The target was a TetR family transcriptional regulator from Methylococcales. Its modelled binding site was a largely helical surface, where charged and polar side chains lay alongside a nonpolar patch rich in alanine.

Target sequence: MNRIGRPRKGESAIRRDQLLDHALRLFVERGYGNVSLETIAREARVSLRTIYRHFGGKADLFGAVIRHYSDLLAATLPLDQALARPLEETLVAFGTHFISCFSRPEIVRLRAQLIAEAHQFPELAAEFYEQGPQRTLERLAAFFAVHQEAGRLVAMDPTFLAGQFISALRGERFQRQQLGLEGAPTDREVEKWAKQTVRLFLQGCLSRTIIG

Starting minibinder, 94 residues: SLLTPEQLLDMLITHIRLVRYYTKVVERKPKISEEEYEEAKESAARFIKRAGKAYYLLKKAGPELFKESKPALRELAGNEEAWRKIEEEAAKLE

Folding the sequences together gives this model.
Amino acid sequence: MNRIGRPRKGESAIRRDQLLDHALRLFVERGYGNVSLETIAREARVSLRTIYRHFGGKADLFGAVIRHYSDLLAATLPLDQALARPLEETLVAFGTHFISCFSRPEIVRLRAQLIAEAHQFPELAAEFYEQGPQRTLERLAAFFAVHQEAGRLVAMDPTFLAGQFISALRGERFQRQQLGLEGAPTDREVEKWAKQTVRLFLQGCLSRTIIG
Amino acid sequence: SLLTPEQLLDMLITHIRLVRYYTKVVERKPKISEEEYEEAKESAARFIKRAGKAYYLLKKAGPELFKESKPALRELAGNEEAWRKIEEEAAKLE
Repeated sequence: MNRIGRPRKGESAIRRDQLLDHALRLFVERGYGNVSLETIAREARVSLRTIYRHFGGKADLFGAVIRHYSDLLAATLPLDQALARPLEETLVAFGTHFISCFSRPEIVRLRAQLIAEAHQFPELAAEFYEQGPQRTLERLAAFFAVHQEAGRLVAMDPTFLAGQFISALRGERFQRQQLGLEGAPTDREVEKWAKQTVRLFLQGCLSRTIIG
Repeated sequence: SLLTPEQLLDMLITHIRLVRYYTKVVERKPKISEEEYEEAKESAARFIKRAGKAYYLLKKAGPELFKESKPALRELAGNEEAWRKIEEEAAKLE
């Protein structure tokens, strides 16, 4: 039985995930500007005080929603064991997860609404970028830096490399999906696109020692 | 936004790795162009600030995890001057 304002151990984690799910749905359905913390609290059956205590304001809650997804991506790029698996295999796994997440219809809609509202709500744009794209870019760049120190990748700016790789993963197909000309790719299409992208990328940025 | 101690540690590790990379590039002067040097300095400064913020937040949100992790984080930075600058940036936020 869920009761507002009285979470237990274990139940706090479950209620947090449920709150983030409600917030995502409302942001997607109504747009950032049309959703109040009071409405989110009511729908999630938590007190407004609980939201302020755990998250902060509306922009902070939005950021927590975005960060949930960027955390899933970061998990595919372990920095403490970056050299333990073949580079190509790790990048295909990251790329597969990235394309799958980025292509979810609710995420496509969220990004569209973000773009429409960003100028009106600068705090929204900052939270989106800082909690999602920036975190993913920096994690990937740090992962590349580890491989560069090991002599496995060219000595180009790892932030630049990360940006180029992410752009290539999005590809031209993402634009068609944004315009509603295609649905989300199948799992097979995602895997194929990730593999092709990684193969192309590494042919352009592996060190001469590795290539031969 | 409220991050877990593990998320904050992850952010700090990420930023320290980038600090490490760019400080090594800076140390290669005069073997790099002035443009490359200035860009690396700007990147190092940027990630030192971000590492300092993550340092501050982790120390505040997860002091036990911070204390346990600190020796390894300092070793990861691999540059005493860079580590000191990270600590200085964190101190500015107190």

The binder's N-terminal loop lay against target His54, Phe55, Asp60 and Arg67. Its first helix ran from target Asp71 past Leu79 and Ala142 to Pro158, and both its first and second helices met target Glu138. Each candidate was made from, and compared with, the best design up to that point, termed the parent. All structures and effects on binding were computed, not measured experimentally.

## Candidate 1

S1H+Q7S+F47K was predicted to diminish binding greatly. In the parent, the backbone of binder Ser1 hydrogen-bonded to target Asp60, Gln7 in helix 1 bonded to target Asp71, and Phe47 in helix 2 rested on target Glu138. The candidate could not be placed reliably, and the effects of its mutations could not be separated.

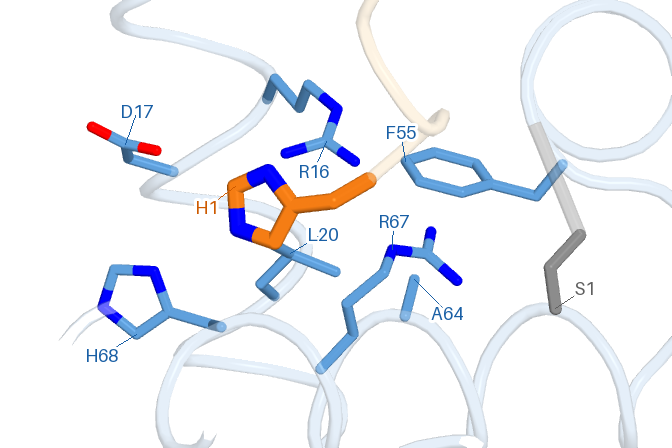
S1H on the parent's pose near target Phe55, Ala64 and Arg67, with the old side chain gray, the new one orange and target residues blue. The close-ups each come from a single predicted structure, whose polar contacts are dashed; the text follows the consensus of the predictions, so the two can differ.

## Candidate 2

Y21N ranked far worse. Binder Tyr21, in helix 1, had covered target Ala145, Gln148 and Pro158. No dependable complex emerged, but a small, polar asparagine probably could not replace the ring's broad packing surface.

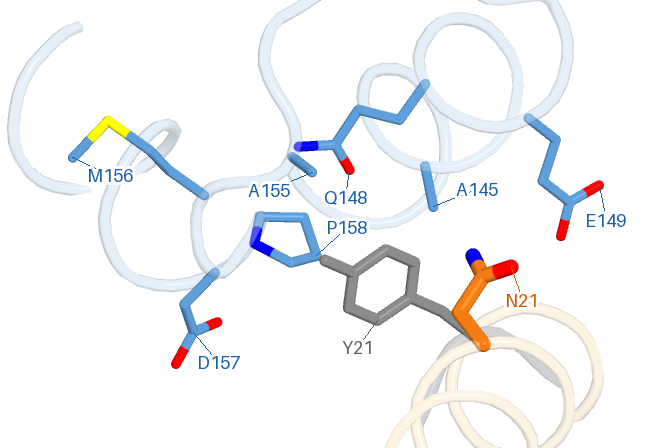
Y21N on the parent's pose, beside target Ala145, Gln148 and Pro158.

## Candidate 3

With D10Y+T14K, predicted binding was much weaker. In helix 1, binder Asp10 had formed a salt bridge with target Arg139, and Thr14 had touched target Glu138. Removing an acid while adding a positive charge near that arginine may have been unfavorable, although the new arrangement was uncertain and neither mutation was tried alone.

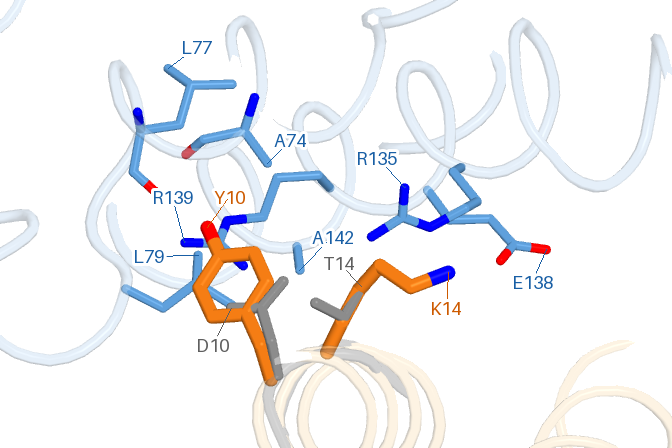
D10Y+T14K on the parent's pose, near target Arg135, Glu138 and Arg139.

## Candidate 4

L3Y was predicted to boost binding. Leu3, in the binder's N-terminal loop, had leaned on target Arg67. Tyrosine kept that contact and added a hydrogen bond to target Gln131, suggesting that a ring tipped with a hydroxyl suited this polar surface. This candidate became the parent.

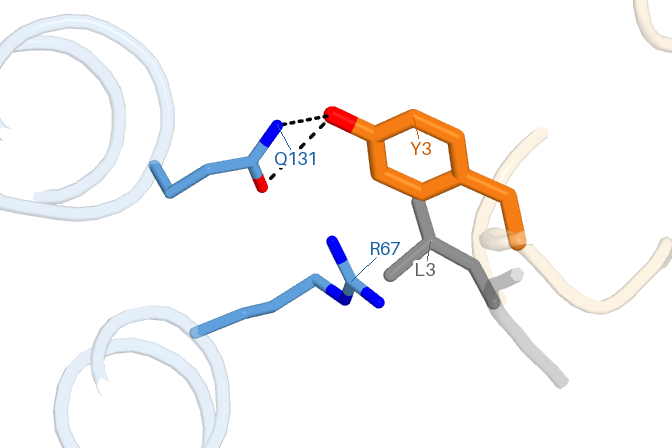
L3Y with target Arg67 and Gln131.

## Candidate 5

R50N was expected to reduce affinity sharply. Binder Arg50, in helix 2, had lain against target Glu138 and formed a salt bridge with it. The shorter, neutral asparagine could not supply that charge pairing, a plausible reason why no convincing bound structure was found.

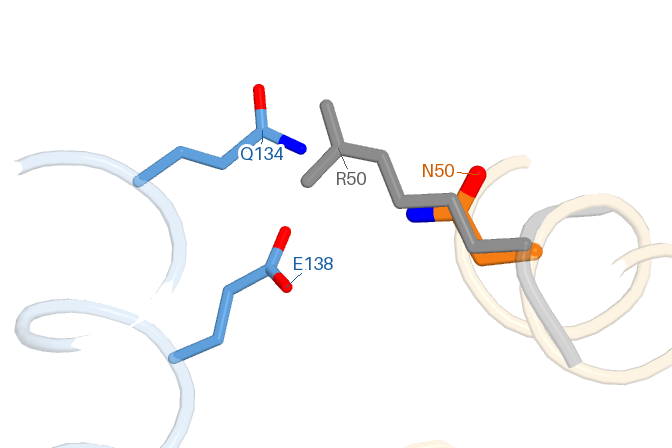
R50N on the parent's pose, near target Gln134 and Glu138.

## Candidate 6

Y21W+R50K ranked better. Binder Trp21 retained the tyrosine's contacts with target Ala145, Gln148 and Pro158, extended over the target loop at Ala155, Met156 and Asp157, and hydrogen-bonded to target Gln148. Binder Lys50 preserved the packing and salt bridge at target Glu138. The larger ring offered a possible explanation, but this comparison did not isolate it. Both mutations were carried forward.

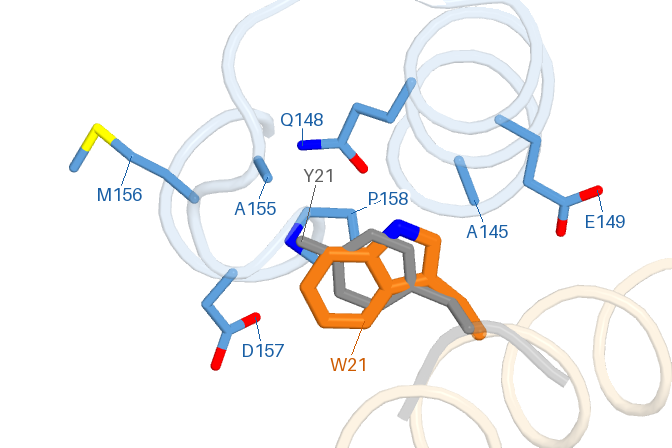
Y21W among target Ala145, Gln148 and Ala155 through Pro158.

## Candidate 7

Y3R+F47Y was predicted to be severely damaging. Binder Arg3 still touched target Arg67 and bonded to target Gln131, while Tyr47 met target Glu138 as phenylalanine had. However, the new arginine put a positive charge close to target Arg67. Repulsion may have outweighed the retained contacts, though a cost from F47Y could not be excluded.

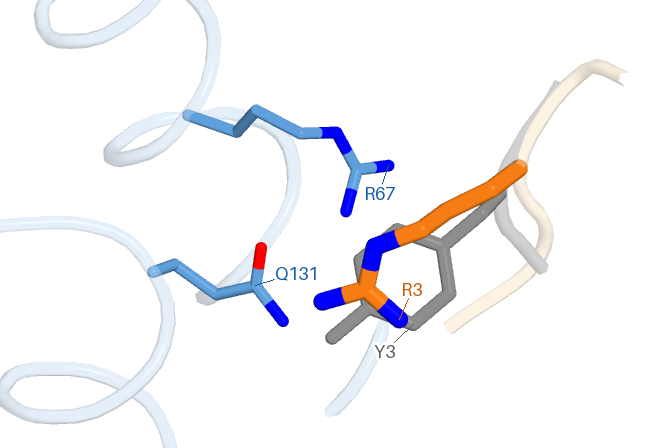
Y3R beside target Arg67 and Gln131.

## Candidate 8

R17I made predicted binding far weaker. Binder Arg17, midway along helix 1, had stretched across target Ala142 and Val146. Isoleucine would ordinarily suit such nonpolar neighbors, and without a trustworthy model of the complex, the contacts did not explain the result.

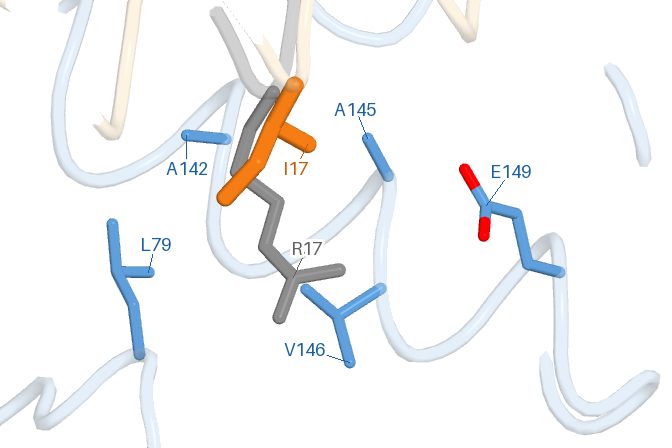
R17I on the parent's pose, near target Leu79, Ala142 and Val146.

## Candidate 9

P30G was predicted to be tolerated, ranking about level with the parent. Neither proline nor glycine at this helix 1 position made lasting contact with the target, consistent with the lack of effect. The parent was retained.

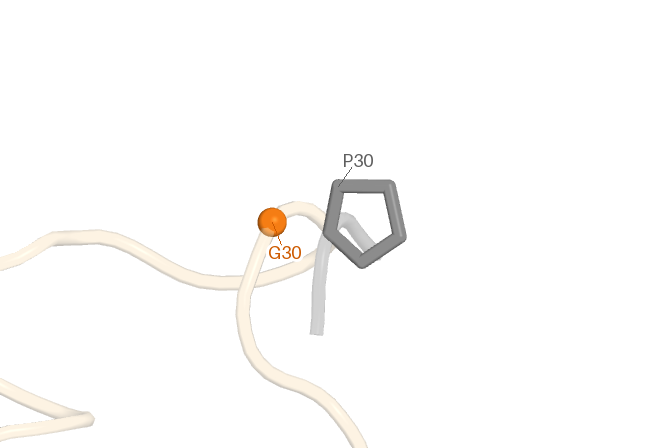
P30G, with no target residue close enough to be drawn.

## Candidate 10

S1F+Y3H+R17E ranked far below the parent. Binder Ser1 had only grazed target Phe55 and Asp60, whereas Tyr3 had engaged target Arg67 and Gln131, and Arg17 had covered target Ala142 and Val146. Losing the tyrosine or setting a carboxylate against nonpolar side chains could each have been costly, but no reliable placement was available to distinguish them.

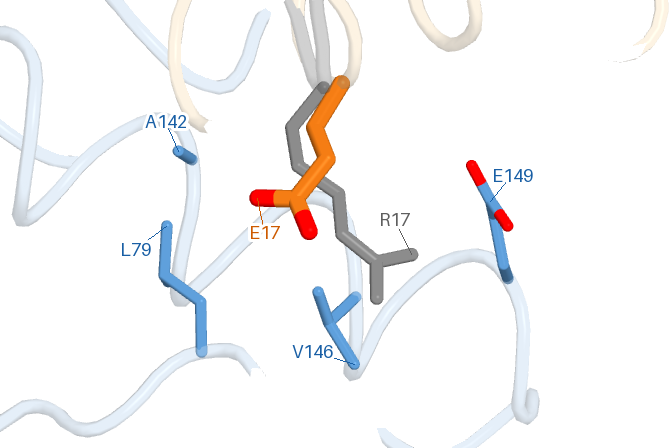
R17E on the parent's pose, near target Ala142, Val146 and Glu149.

## Candidate 11

R17I+R28K+R46Y was expected to enhance affinity. Binder Ile17 kept the contacts with target Ala142 and Val146 and also reached target Leu79. In helix 2, Tyr46 hydrogen-bonded to target Gln134, where Arg46 had lacked a stable partner. Binder position 28 made no persistent target contact before or after. Because R17I alone had ranked far worse, the gain apparently depended on one or both accompanying mutations. This candidate became the parent.

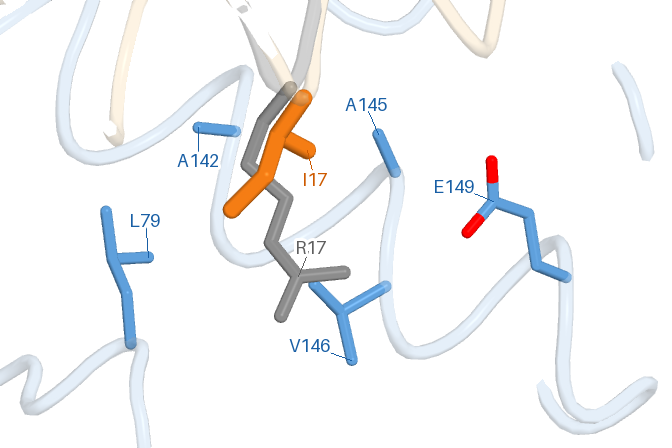
R17I with target Leu79, Ala142 and Val146.

## Candidate 12

L18W was predicted to diminish binding substantially. Binder Leu18, in helix 1, had fitted against target Glu138, Ala141 and Ala142; tryptophan kept the alanines but traded Glu138 for target Pro158. Elsewhere, binder Thr14 gained contact with target Leu79, and Trp21 with target Glu149. However, binder Ser1 lost its hydrogen bonds to target Asp60 and Glu127, as did binder His15 to target Glu138. The bulky ring may have shifted the binder enough to disturb even distant polar contacts.

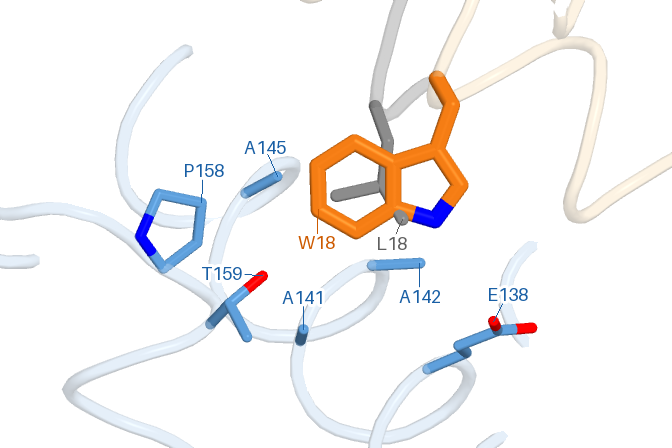
L18W among target Glu138, Ala141, Ala142 and Pro158.

## Candidate 13

For I17L+K50E, predicted binding was much weaker. Binder Ile17 had nestled against target Leu79, Ala142 and Val146, and Lys50 had paired with target Glu138. The bound geometry was unresolved, but replacing a salt bridge with like charges was a likely liability. The share due to leucine's different branching remained unknown.

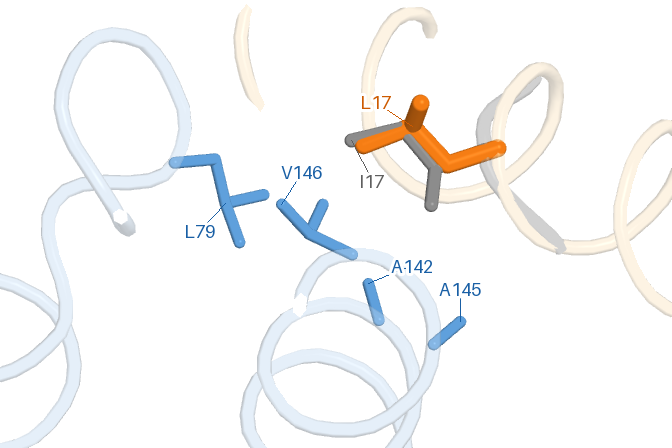
I17L on the parent's pose, near target Leu79, Ala142 and Val146.

## Candidate 14

Y3I was predicted to be highly damaging. Binder Tyr3 had rested on target Arg67 and bonded to target Gln131, and its replacement yielded no credible complex. Like the original leucine, isoleucine lacked both ring and hydroxyl, supporting the inference that nonpolar bulk alone served this position less well.

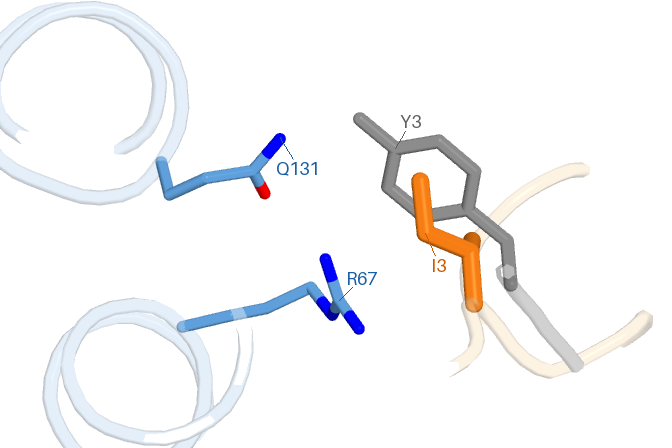
Y3I on the parent's pose, beside target Arg67 and Gln131.

## Candidate 15

S1A+L2V+L18G was expected to reduce affinity greatly. Binder Ser1 had bonded to target Asp60 and Glu127, while Leu2 had covered target His54 and Phe55 and bonded through its backbone to target Arg67. Binder Leu18 had contacted target Glu138, Ala141 and Ala142. The candidate could not be positioned with confidence. Every mutation trimmed a side chain, and glycine may also have loosened helix 1.

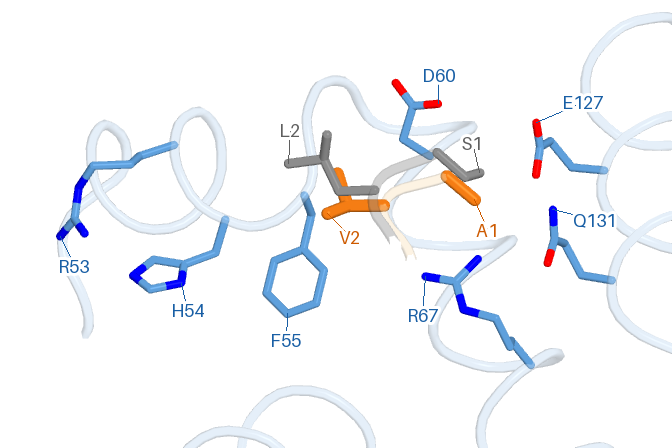
S1A+L2V on the parent's pose, near target His54, Phe55, Asp60 and Glu127.

## Candidate 16

K50R left predicted binding essentially unchanged. Arginine kept the salt bridge to target Glu138 and added packing against it, while binder Arg20 lost its packing on target Glu149. Either basic residue appeared adequate, which pointed to Y21W as the likely source of the gain in candidate 6. The parent kept Lys50.

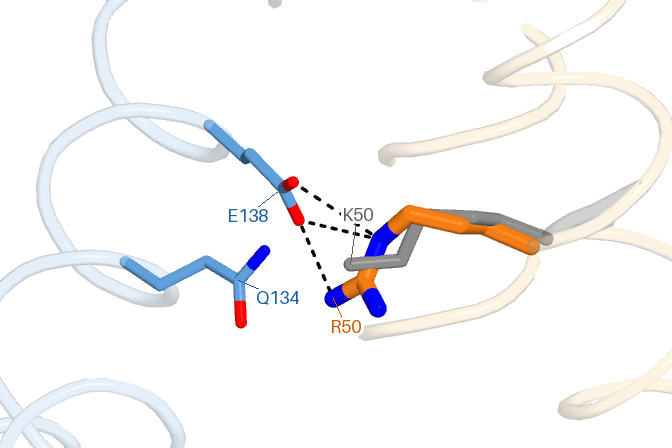
K50R with target Gln134 and Glu138.

## Final design and target preferences

Candidate 11 was the best overall, carrying L3Y+R17I+Y21W+R28K+R46Y+R50K. It ranked far better than the starting design, and its interface was predicted with confidence.

Final sequence: SLYTPEQLLDMLITHIILVRWYTKVVEKKPKISEEEYEEAKESAAYFIKKAGKAYYLLKKAGPELFKESKPALRELAGNEEAWRKIEEEAAKLE

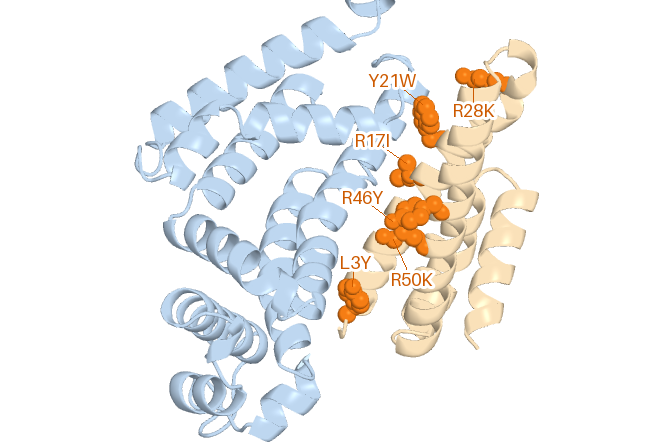
The final complex, with the target pale blue, the binder pale orange and side chains that differ from the start as orange spheres.

The predictions favored tyrosine at binder position 3, spanning target Arg67 and Gln131, and tryptophan at position 21, covering the target's Ala155 to Pro158 stretch. They also favored lysine or arginine at position 50, opposite target Glu138, and a medium-sized leucine at position 18, against target Ala141 and Ala142. Binder Ile17 on the nonpolar patch and Tyr46 at target Gln134 were favored as a set with Lys28.

Other binder residues supported the modelled interface but were not varied individually. Asp10 paired with target Arg139, and Arg20 and Lys24 with target Glu149. Binder Ser1, Gln7, His15 and Tyr22 supplied hydrogen bonds, and Leu2, Ile13, Thr14 and Phe47 supplied packing.

The predictions disfavored isoleucine at binder position 3, tryptophan at 18, asparagine at 21 or 50, and R17I alone. Placing like charges beside target Arg67 or Glu138 also appeared unfavorable, although that evidence came only from combined mutations.